The target is a DUF3644 domain-containing protein from Gammaproteobacteria.

Target sequence: MKSRSRSMLDKSISAMLSAIEIYNKPDFKYREESFSILCINAWELLFKSKVLSLSSNKIASLYAMEYRTLKNGTKSKLARPRRNRAENPMSISMFEAIRIITEEFGSEIEKAIIDNVTALTEIRDNSIHFINDDIMLSIKIQELGSASLQNYANLVKSWHGDILAKYN

Starting nanobody, numbered sequentially along its chain: EVKLVESGGGLVQPGGSLRLSCAASGSLSNFLDIGWYRQTPGKQRDLVADIEGKGTIYYGDSVKGRFTISRDNTKNTVYLQMNSLKPEDTAVYYCYGFDDDFVEYWGQGTQVTVSS

The predicted pose of the binder on its target:
């Protein structure tokens, strides 16, 4: 019997715990790739859970919405989801969630956190497009990943209290 | 055009029970989410309970264990059973639907008042 926001937060925590397991596992093939995917997923769920918390747990807050222009040139107050090329509704991106949290609700997120998450996303995207055996990529993931885990723990504590203490 | 019509609100003593009904003019199978929100003056609407399309149920923190949401797909009706009512449950209760075209629907609201 959880709220939608708390259910999503719990999934975020599970994803980050999985990322930590992979990060610490010796001799794990594709460690950097797997960590990046799970870590970014955990961050995305954390930010989306915050949007839900700020938006009264309304499911519509998770979709990219736009207002249509009426015949008289003014904007309708009835929002609709943006749709991709296949006419499917688009959920908000992680970065749109960040914008909503900071710009629409006025909640602070440190620039260093946003920069770290942005860098991890770029590395994941480059890893998907290029098969390379890049030791510099492994070093960079270790540096960004360590900072990301600390940032995640700090932000969860700031927003939700000491709920991570039981995983120590 | 889908319409949501609430019924069952009223005045009840603390510790009492009420059952709210929300009749939808269309099939409940078309909703990704359907349920109940409530609003007190000066505050935003808060989730009370909802059912997502495949049956996942969420409750607001303040109503856990006291309220139960259910649906009857043959009657296109969603119910909110409210037990152990407290003065803090006094609010206007709105039926909410979010359909598979991602359109939001709100009912007109029904007043629930919990007072001696």
């Amino acid at each position: 019997m959880k709220s939608r926001s708390r259910s999503m937060l719990d999934k975020s925590i599970s994803a980050m715990l999985s990322a930590i397991e992979i990060y610490n596992k010796p001799d794990f093939k594709y460690r950097e790739e797997s960590f990046s995917i799970l870590c970014i997923n955990a961050w995305e769920l954390l930010f989306k859970s915050k949007v839900l918390s700020l938006s009264s747990n309304k499911i519509a807050s998770l979709y990219a919405m736009e207002y249509r222009t009426l015949k008289n040139g003014t904007k309708s107050k009835l929002a609709r989801p943006r749709r991709n090329r296949a006419e499917n509704p688009m959920s908000i991106s992680m970065f749109e969630a960040i914008r909503i949290i900071t710009e629409e609700f006025g909640s602070e997120i440190e620039k260093a956190i946003i920069d770290n998450v942005t860098a991890l996303t770029e590395i994941r995207d480059n890893s998907i497009h290029f098969i390379n055996d890049d030791i510099m990529l492994s070093i960079k993931i270790q540096e960004l990943g360590s900072a990301s885990l600390q940032n995640y723990a700090n932000l969860v504590k700031s927003w939700h209290g000491d709920i991570l203490a039981k995983y120590n | 055009e889908v319409k949501l019509v609430e019924s069952g609100g009223g005045l009840v003593q603390p510790g009492g029970s009420l059952r709210l009904s929300c009749a939808a003019s269309g099939s409940l199978s078309n909703f990704l989410d359907i349920g109940w929100y409530r609003q007190t003056p000066g505050k935003q609407r808060d989730l009370v309970a909802d059912i997502e399309g495949k049956g996942t149920i969420y409750y607001g923190d303040s109503v856990k264990g006291r309220f139960t949401i259910s649906r009857d797909n043959t009657k296109n009706t969603v119910y909110l059973q409210m037990n152990s009512l407290k003065p803090e449950d006094t609010a206007v209760y709105y039926c909410y639907g979010f359909d598979d075209d991602f359109v939001e629907y709100w009912g007109q609201g029904t007043q629930v008042t919990v007072s001696s």

All structures and binding outcomes here are computed predictions, with no affinity measurements behind them.

## Step 1

What happens when the binder's CDR3 loop takes V to K at position 103?

Result: Predicted binding is essentially unchanged, and the mutation is not kept. V103 has no stable contact with the target. The lysine lies near the target's R80, where two positive charges might repel, but no clear cost appears.

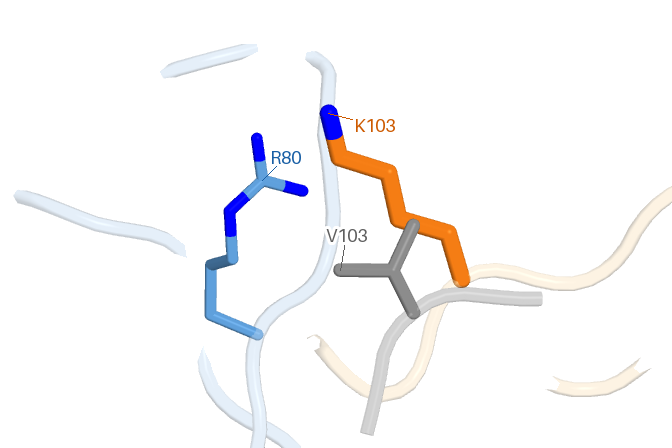
V to K at position 103 near target R80, with the old side chain gray, the new one orange and the target blue. These views use one predicted model apiece and draw its polar contacts as dashes; some don't hold up in repeat predictions, and the text doesn't count them.

## Step 2

How does the starting design respond to Y to A at position 96 and F to M at position 102, both in CDR3?

Result: It becomes a far poorer predicted binder. Binder Y96 originally rests against target K58, and F102 against target Y63, P81 and P89. Losing both rings may remove too much packing, but the variant cannot be placed reliably, so its contacts are unknown.

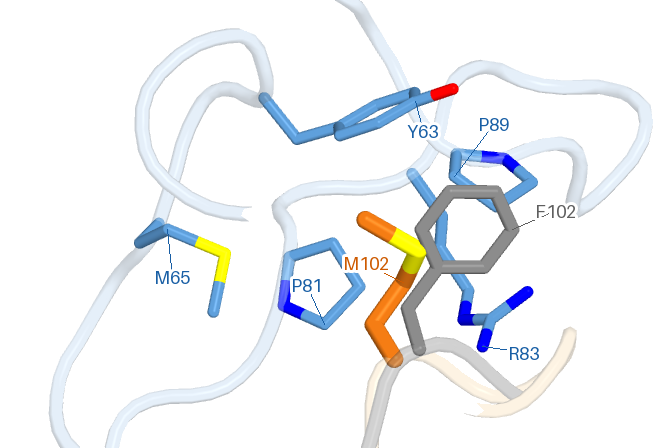
F to M at position 102, overlaid on the earlier design's pose beside target Y63, P81 and P89.

## Step 3

What does F to S at position 102 do alone?

Result: Predicted binding is reduced. The binder adopts a different pose, in which S102 touches target L70 and K71 and forms a backbone hydrogen bond with K71. A small polar side chain probably cannot hold the largely nonpolar patch of target Y63, P81 and P89.

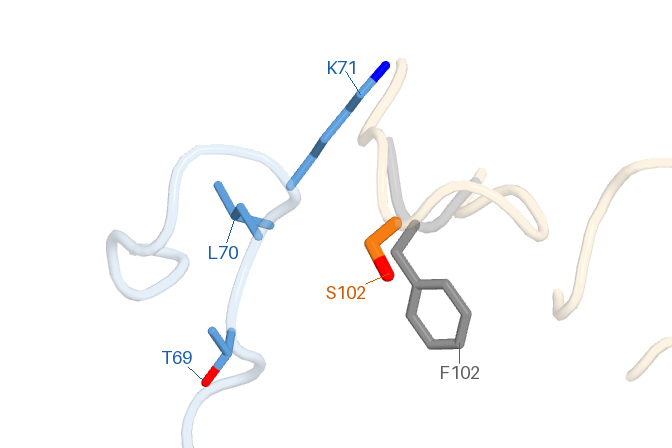
F to S at position 102, with the old binder overlaid on the new pose near target T69, L70 and K71.

## Step 4

What follows from Y to D at position 58, in CDR2, together with F to W at position 102?

Result: The pair is predicted to be very harmful, and no dependable pose emerges. Binder Y58 had lain against target S3 and R4. Aspartate lacks its broad ring, while tryptophan may crowd the patch around target Y63. Either could be responsible.

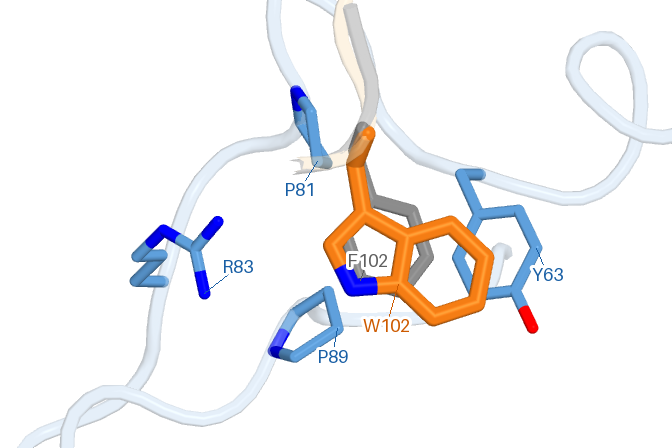
F to W at position 102, with target Y63, P81, R83 and P89.

## Step 5

How does the design fare with D to E at position 33, in CDR1, and Y to E at position 96?

Result: It is predicted to bind much more weakly. Binder D33 had formed a salt bridge with target R4 and touched I59, while binder Y96 met target K58. Glutamates might seem suited to these basic partners, yet the model finds no convincing arrangement. Matching charges is apparently not enough.

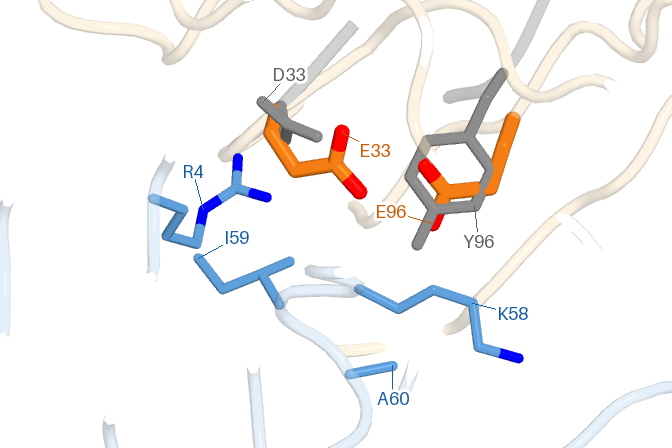
D to E at position 33 and Y to E at position 96, with target R4, K58, I59 and A60.

## Step 6

What is the effect of E to P at position 52 and Y to F at position 59 in CDR2, plus E to Q at position 104 in CDR3?

Result: Predicted binding is greatly reduced, and the pose is uncertain. The mutations remove two acids that formed salt bridges, E52 with target R4 and E104 with target K58, and alter the ring beside target M1. The lost charges are a plausible cause, although proline could also distort the loop.

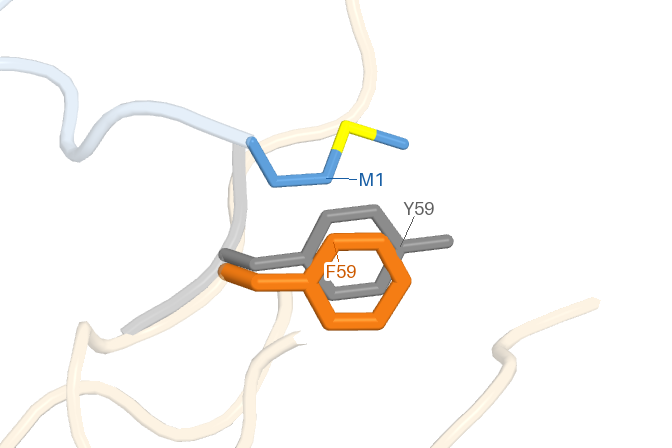
Y to F at position 59, with target M1.

## Step 7

Suppose the binder takes D to N at position 33 and F to V at position 102. What happens?

Result: This is a much poorer predicted binder, with no trustworthy placement. Asparagine gives up the charge that paired with target R4, and valine offers less surface to target Y63, P81 and P89. This step cannot separate the two effects.

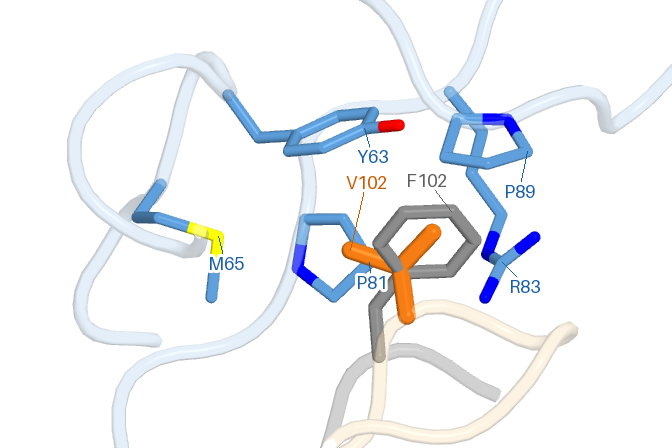
F to V at position 102, with target Y63, M65, P81, R83 and P89.

## Step 8

What comes of D to S at position 50 in CDR2, with Y to R at position 96 and F to M at position 98 in CDR3?

Result: Together they are predicted to be very harmful. Binder D50 had paired with target R4, and binder F98 had covered target I59, A60 and Y63. The new arginine also puts a positive charge where tyrosine met target K58. Repulsion may add to the lost salt bridge, but there is no reliable pose to confirm it.

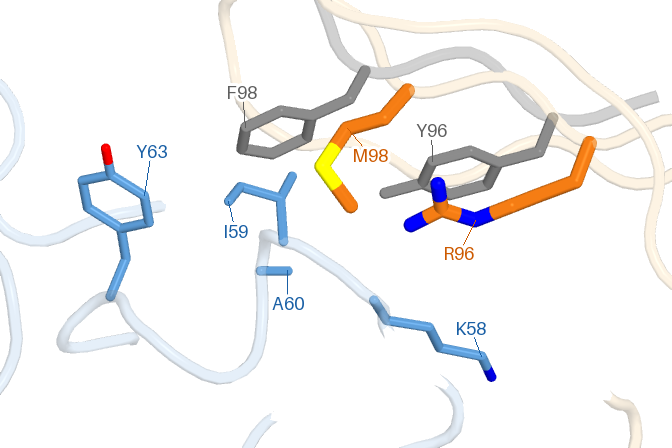
F to M at position 98 and Y to R at position 96, with target K58, I59, A60 and Y63.

## Step 9

Does D to Q at position 101, in CDR3, make a difference?

Result: Predicted binding is about the same, so the starting design remains the best design so far. D101 only grazes target P81 and R83, and glutamine finds no lasting partner. A new backbone hydrogen bond between binder Y59 and target S3 brings no evident net benefit.

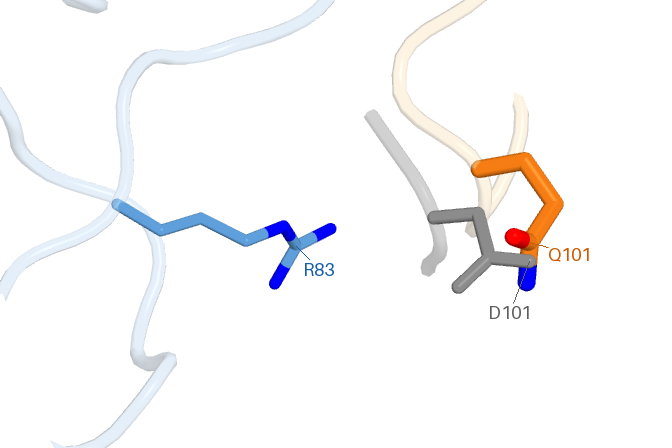
D to Q at position 101, with target R83.

## Step 10

What does Y to F at position 59 do alone?

Result: Predicted binding is improved, making this the best design so far. Both rings lie against target M1, so the contacts do not explain the gain. Dropping the hydroxyl may suit methionine's nonpolar side chain. The same mutation was part of step 6, showing how a group can hide a useful member.

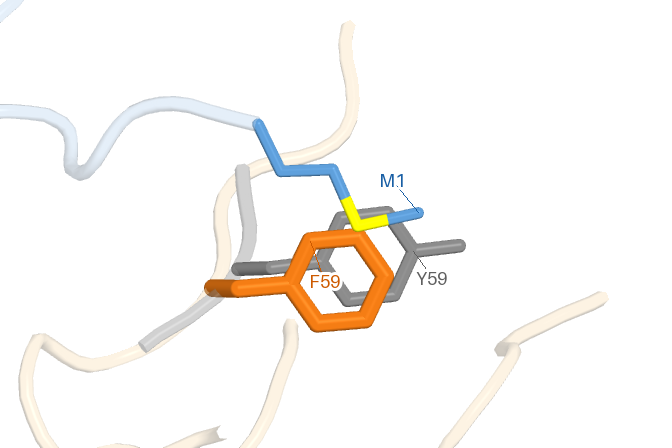
Y to F at position 59, beside target M1.

## Step 11

With F59 in place, what is the effect of D to A at position 33, D to R at position 100 in CDR3, and F to V at position 102?

Result: The set is predicted to be roughly harmless, and it is not kept. A33 loses the salt bridge to target R4 but still touches target I59. R100 brushes target R83 and P89, whereas D100 had no stable partner. V102 retains the phenylalanine's partners, and binder Y96 loses contact with target K58. Neither the acid at 33 nor the ring at 102 seems essential here.

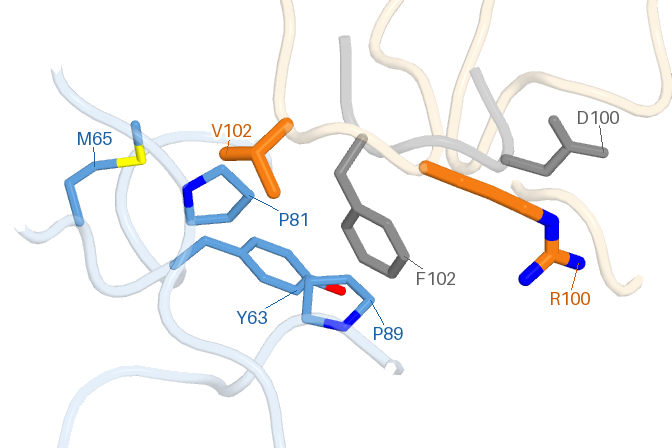
F to V at position 102 and D to R at position 100, with target Y63, M65, P81 and P89.

## Step 12

How does the binder respond to I to K at position 57, in CDR2, and F to A at position 98?

Result: It is predicted to bind far more weakly, and its placement becomes unreliable. I57 had no persistent target contact, while F98 had covered target I59, A60 and Y63. Lost packing could matter, as could extra positive charge near a basic site, but neither mutation is isolated.

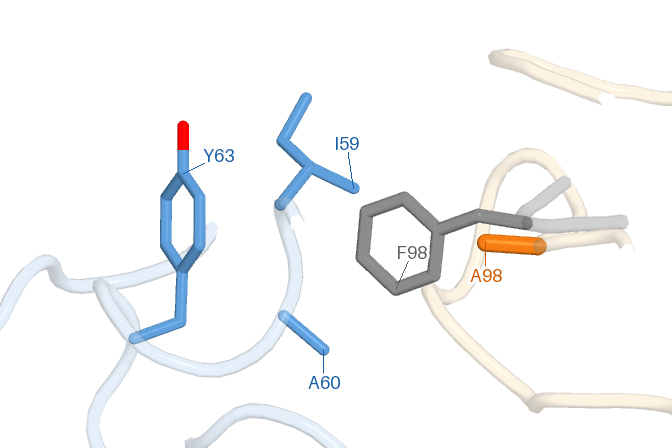
F to A at position 98, with target I59, A60 and Y63.

## Step 13

What happens with E to D at position 104, which shortens the side chain but preserves its charge?

Result: The variant is a poorer predicted binder. D104 keeps the salt bridge to target K58 but no longer touches target A60. Glutamate's extra carbon probably supplies useful reach and packing.

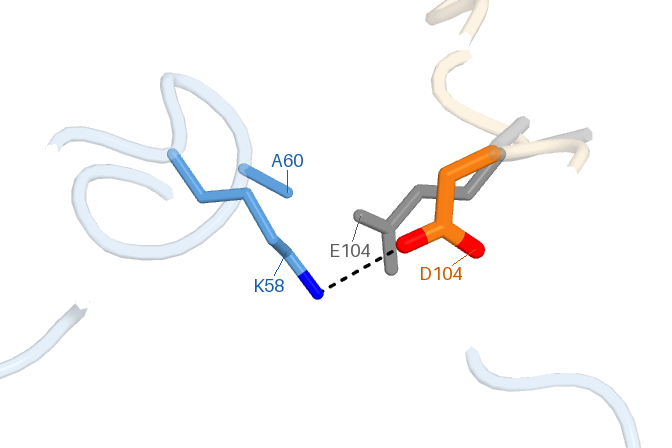
E to D at position 104, with target K58 and A60.

## Step 14

What comes of pairing F to A at position 98 with F to V at position 102?

Result: The pair is predicted to be helpful and joins F59 in the best design so far. A98 retains only a light touch on target I59. V102 keeps target Y63 and P81, leaves P89, and adds A60 and M65. Binder L32 now reaches target Y63, and framework Y37 rests against target S56 and hydrogen bonds to its backbone.

Two smaller side chains may let their neighbors settle closer. Each appeared in a much poorer predicted binder, in steps 7 and 12, so the accompanying residues seem to matter.

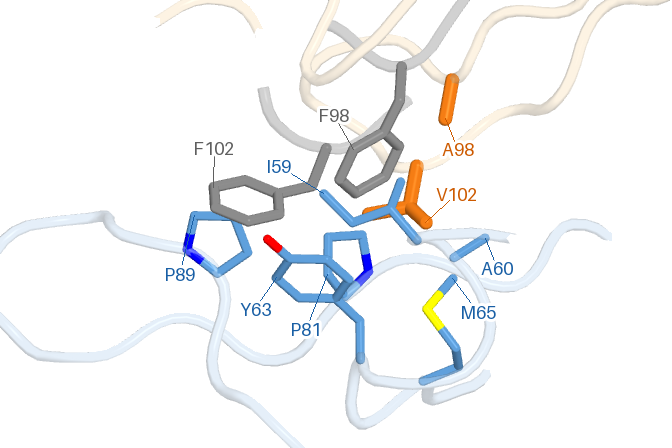
F to V at position 102 and F to A at position 98, with target I59, A60, Y63, M65, P81 and P89.

## Step 15

How does this design fare with F to L at position 59?

Result: Predicted binding is sharply reduced. In the best design so far, F59 touches target M1 and makes backbone hydrogen bonds with target K2 and S3. Leucine keeps M1 and S3 but loses the bond to K2, and binder Y58 loses contact with S3. The flat ring may help align this stretch of backbone.

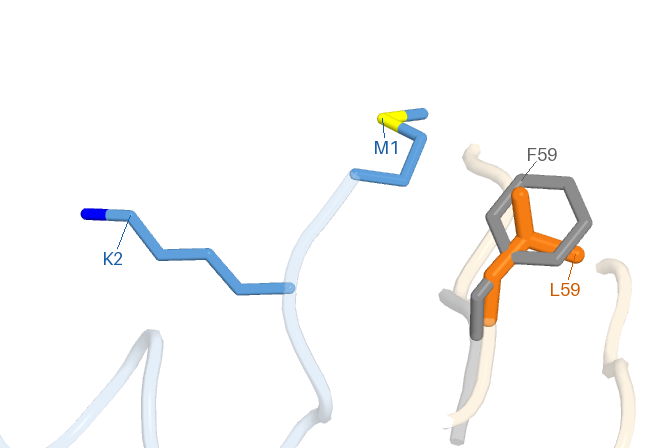
F to L at position 59, with target M1 and K2.

## Step 16

What if two reversals, F to Y at position 59 and A to F at position 98, accompany D to N at position 100?

Result: The variant is predicted to bind more weakly. Y59 keeps target M1 but lacks the backbone bonds to K2 and S3, while N100 preserves the aspartate's backbone hydrogen bond to target R83. F98 regains its earlier packing, and binder E52 reaches target I59. However, binder Y37 loses target S56 and binder L47 loses target S3. These losses may outweigh the gains, though no single mutation can be blamed.

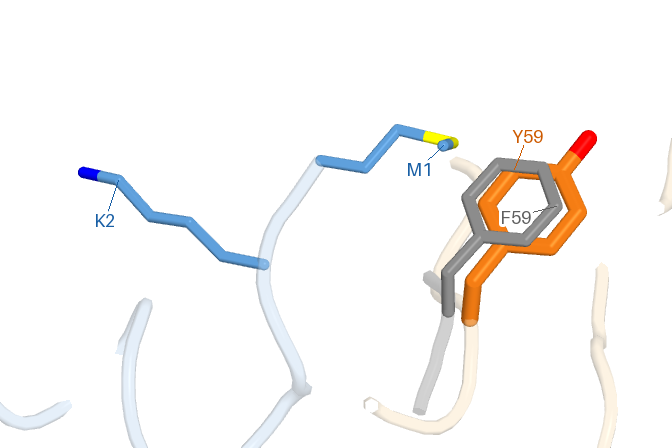
F to Y at position 59, with target M1 and K2.

## Step 17

What follows from D to N at position 33 with F to N at position 59?

Result: The combination is predicted to be harmful. N33 still touches target I59 but loses the salt bridge to target R4. N59 retains the phenylalanine's contacts, including the backbone bonds. A polar amide may suit target M1 less well, but the contacts leave the cause open.

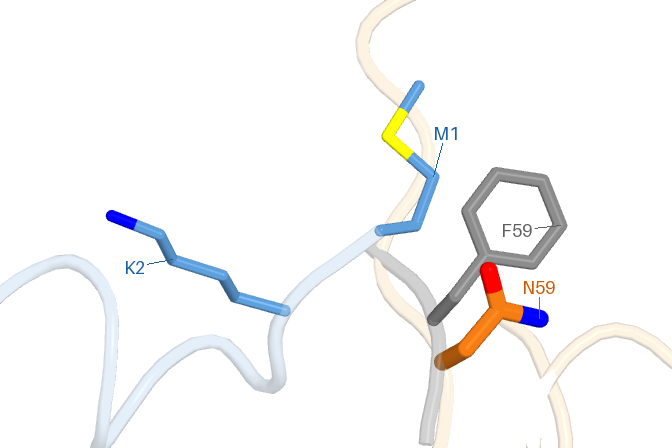
F to N at position 59, with target M1 and K2.

## Step 18

What is the effect of D to A at position 33, K to D at position 54 in CDR2, and D to R at position 100?

Result: The design is predicted to bind more tightly, and all three mutations are kept. A33 gives up the salt bridge to target R4 while staying against target I59. R100 trades a backbone hydrogen bond to target R83 for glancing contact with R83 and P89. Position 54 has no stable contact before or after.

Elsewhere, binder E52 gains packing against target I59, as does binder W106 against target K58. Binder Y37 loses its hydrogen bond to target S56, and binder L47 leaves target S3. These exchanges do not clearly explain the gain. D54 may improve long-range attraction to this basic site, but it is never tested alone.

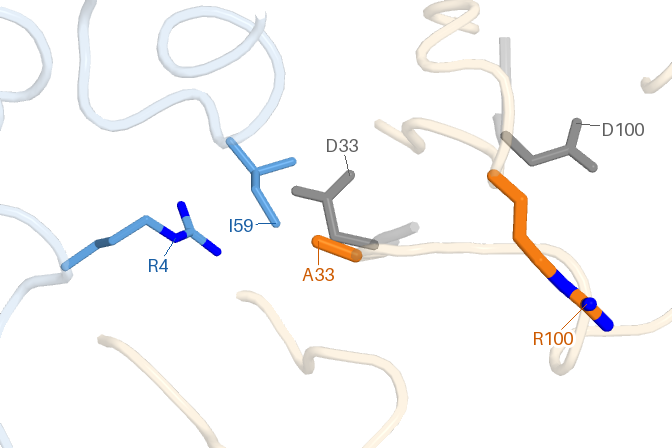
D to A at position 33 and D to R at position 100, with target R4 and I59.

## What the predictions favor

The best design overall comes from step 18 and is a far better predicted binder than the start, with a confidently modelled interface. Its new residues are A33, D54, F59, A98, R100 and V102.

Final sequence: EVKLVESGGGLVQPGGSLRLSCAASGSLSNFLAIGWYRQTPGKQRDLVADIEGDGTIYFGDSVKGRFTISRDNTKNTVYLQMNSLKPEDTAVYYCYGADRDVVEYWGQGTQVTVSS

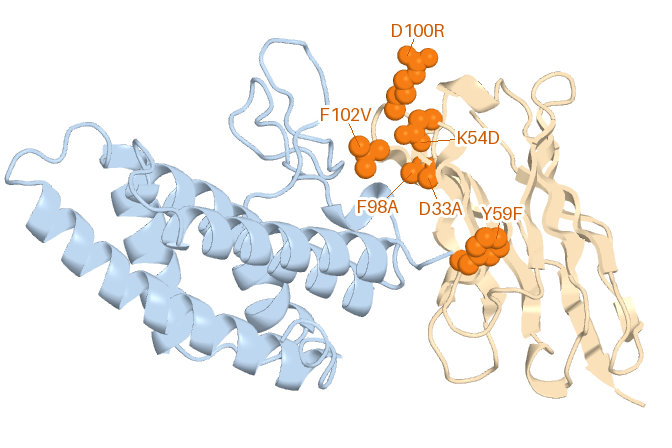
The whole final complex, with the target pale blue, the binder pale orange and side chains that differ from the start as orange spheres.

The predictions favor well-placed acids against the target's basic residues. Binder D50 and E52 pair with R4, binder D101 with R83, and binder E104 with K58. At 104, glutamate is preferred to aspartate, probably because it also reaches target A60.

Aromatic and framework residues carry much of the remaining modelled interface. Binder Y37, Y96 and W106 surround target K58, while binder Q44, R45 and L47 hold target S56 and N57. Binder Y58 and F59 engage the target's N-terminal stretch, with phenylalanine the best residue tried at 59. Near target I59, A60 and Y63, the favored combination is small and nonpolar: alanine at binder positions 33 and 98, and valine at 102.

The predictions argue against leucine at binder position 59, serine at 102 and aspartate at 104. They also suggest caution in replacing binder D50, E52, Y58 or Y96, although that evidence comes only from combined mutations.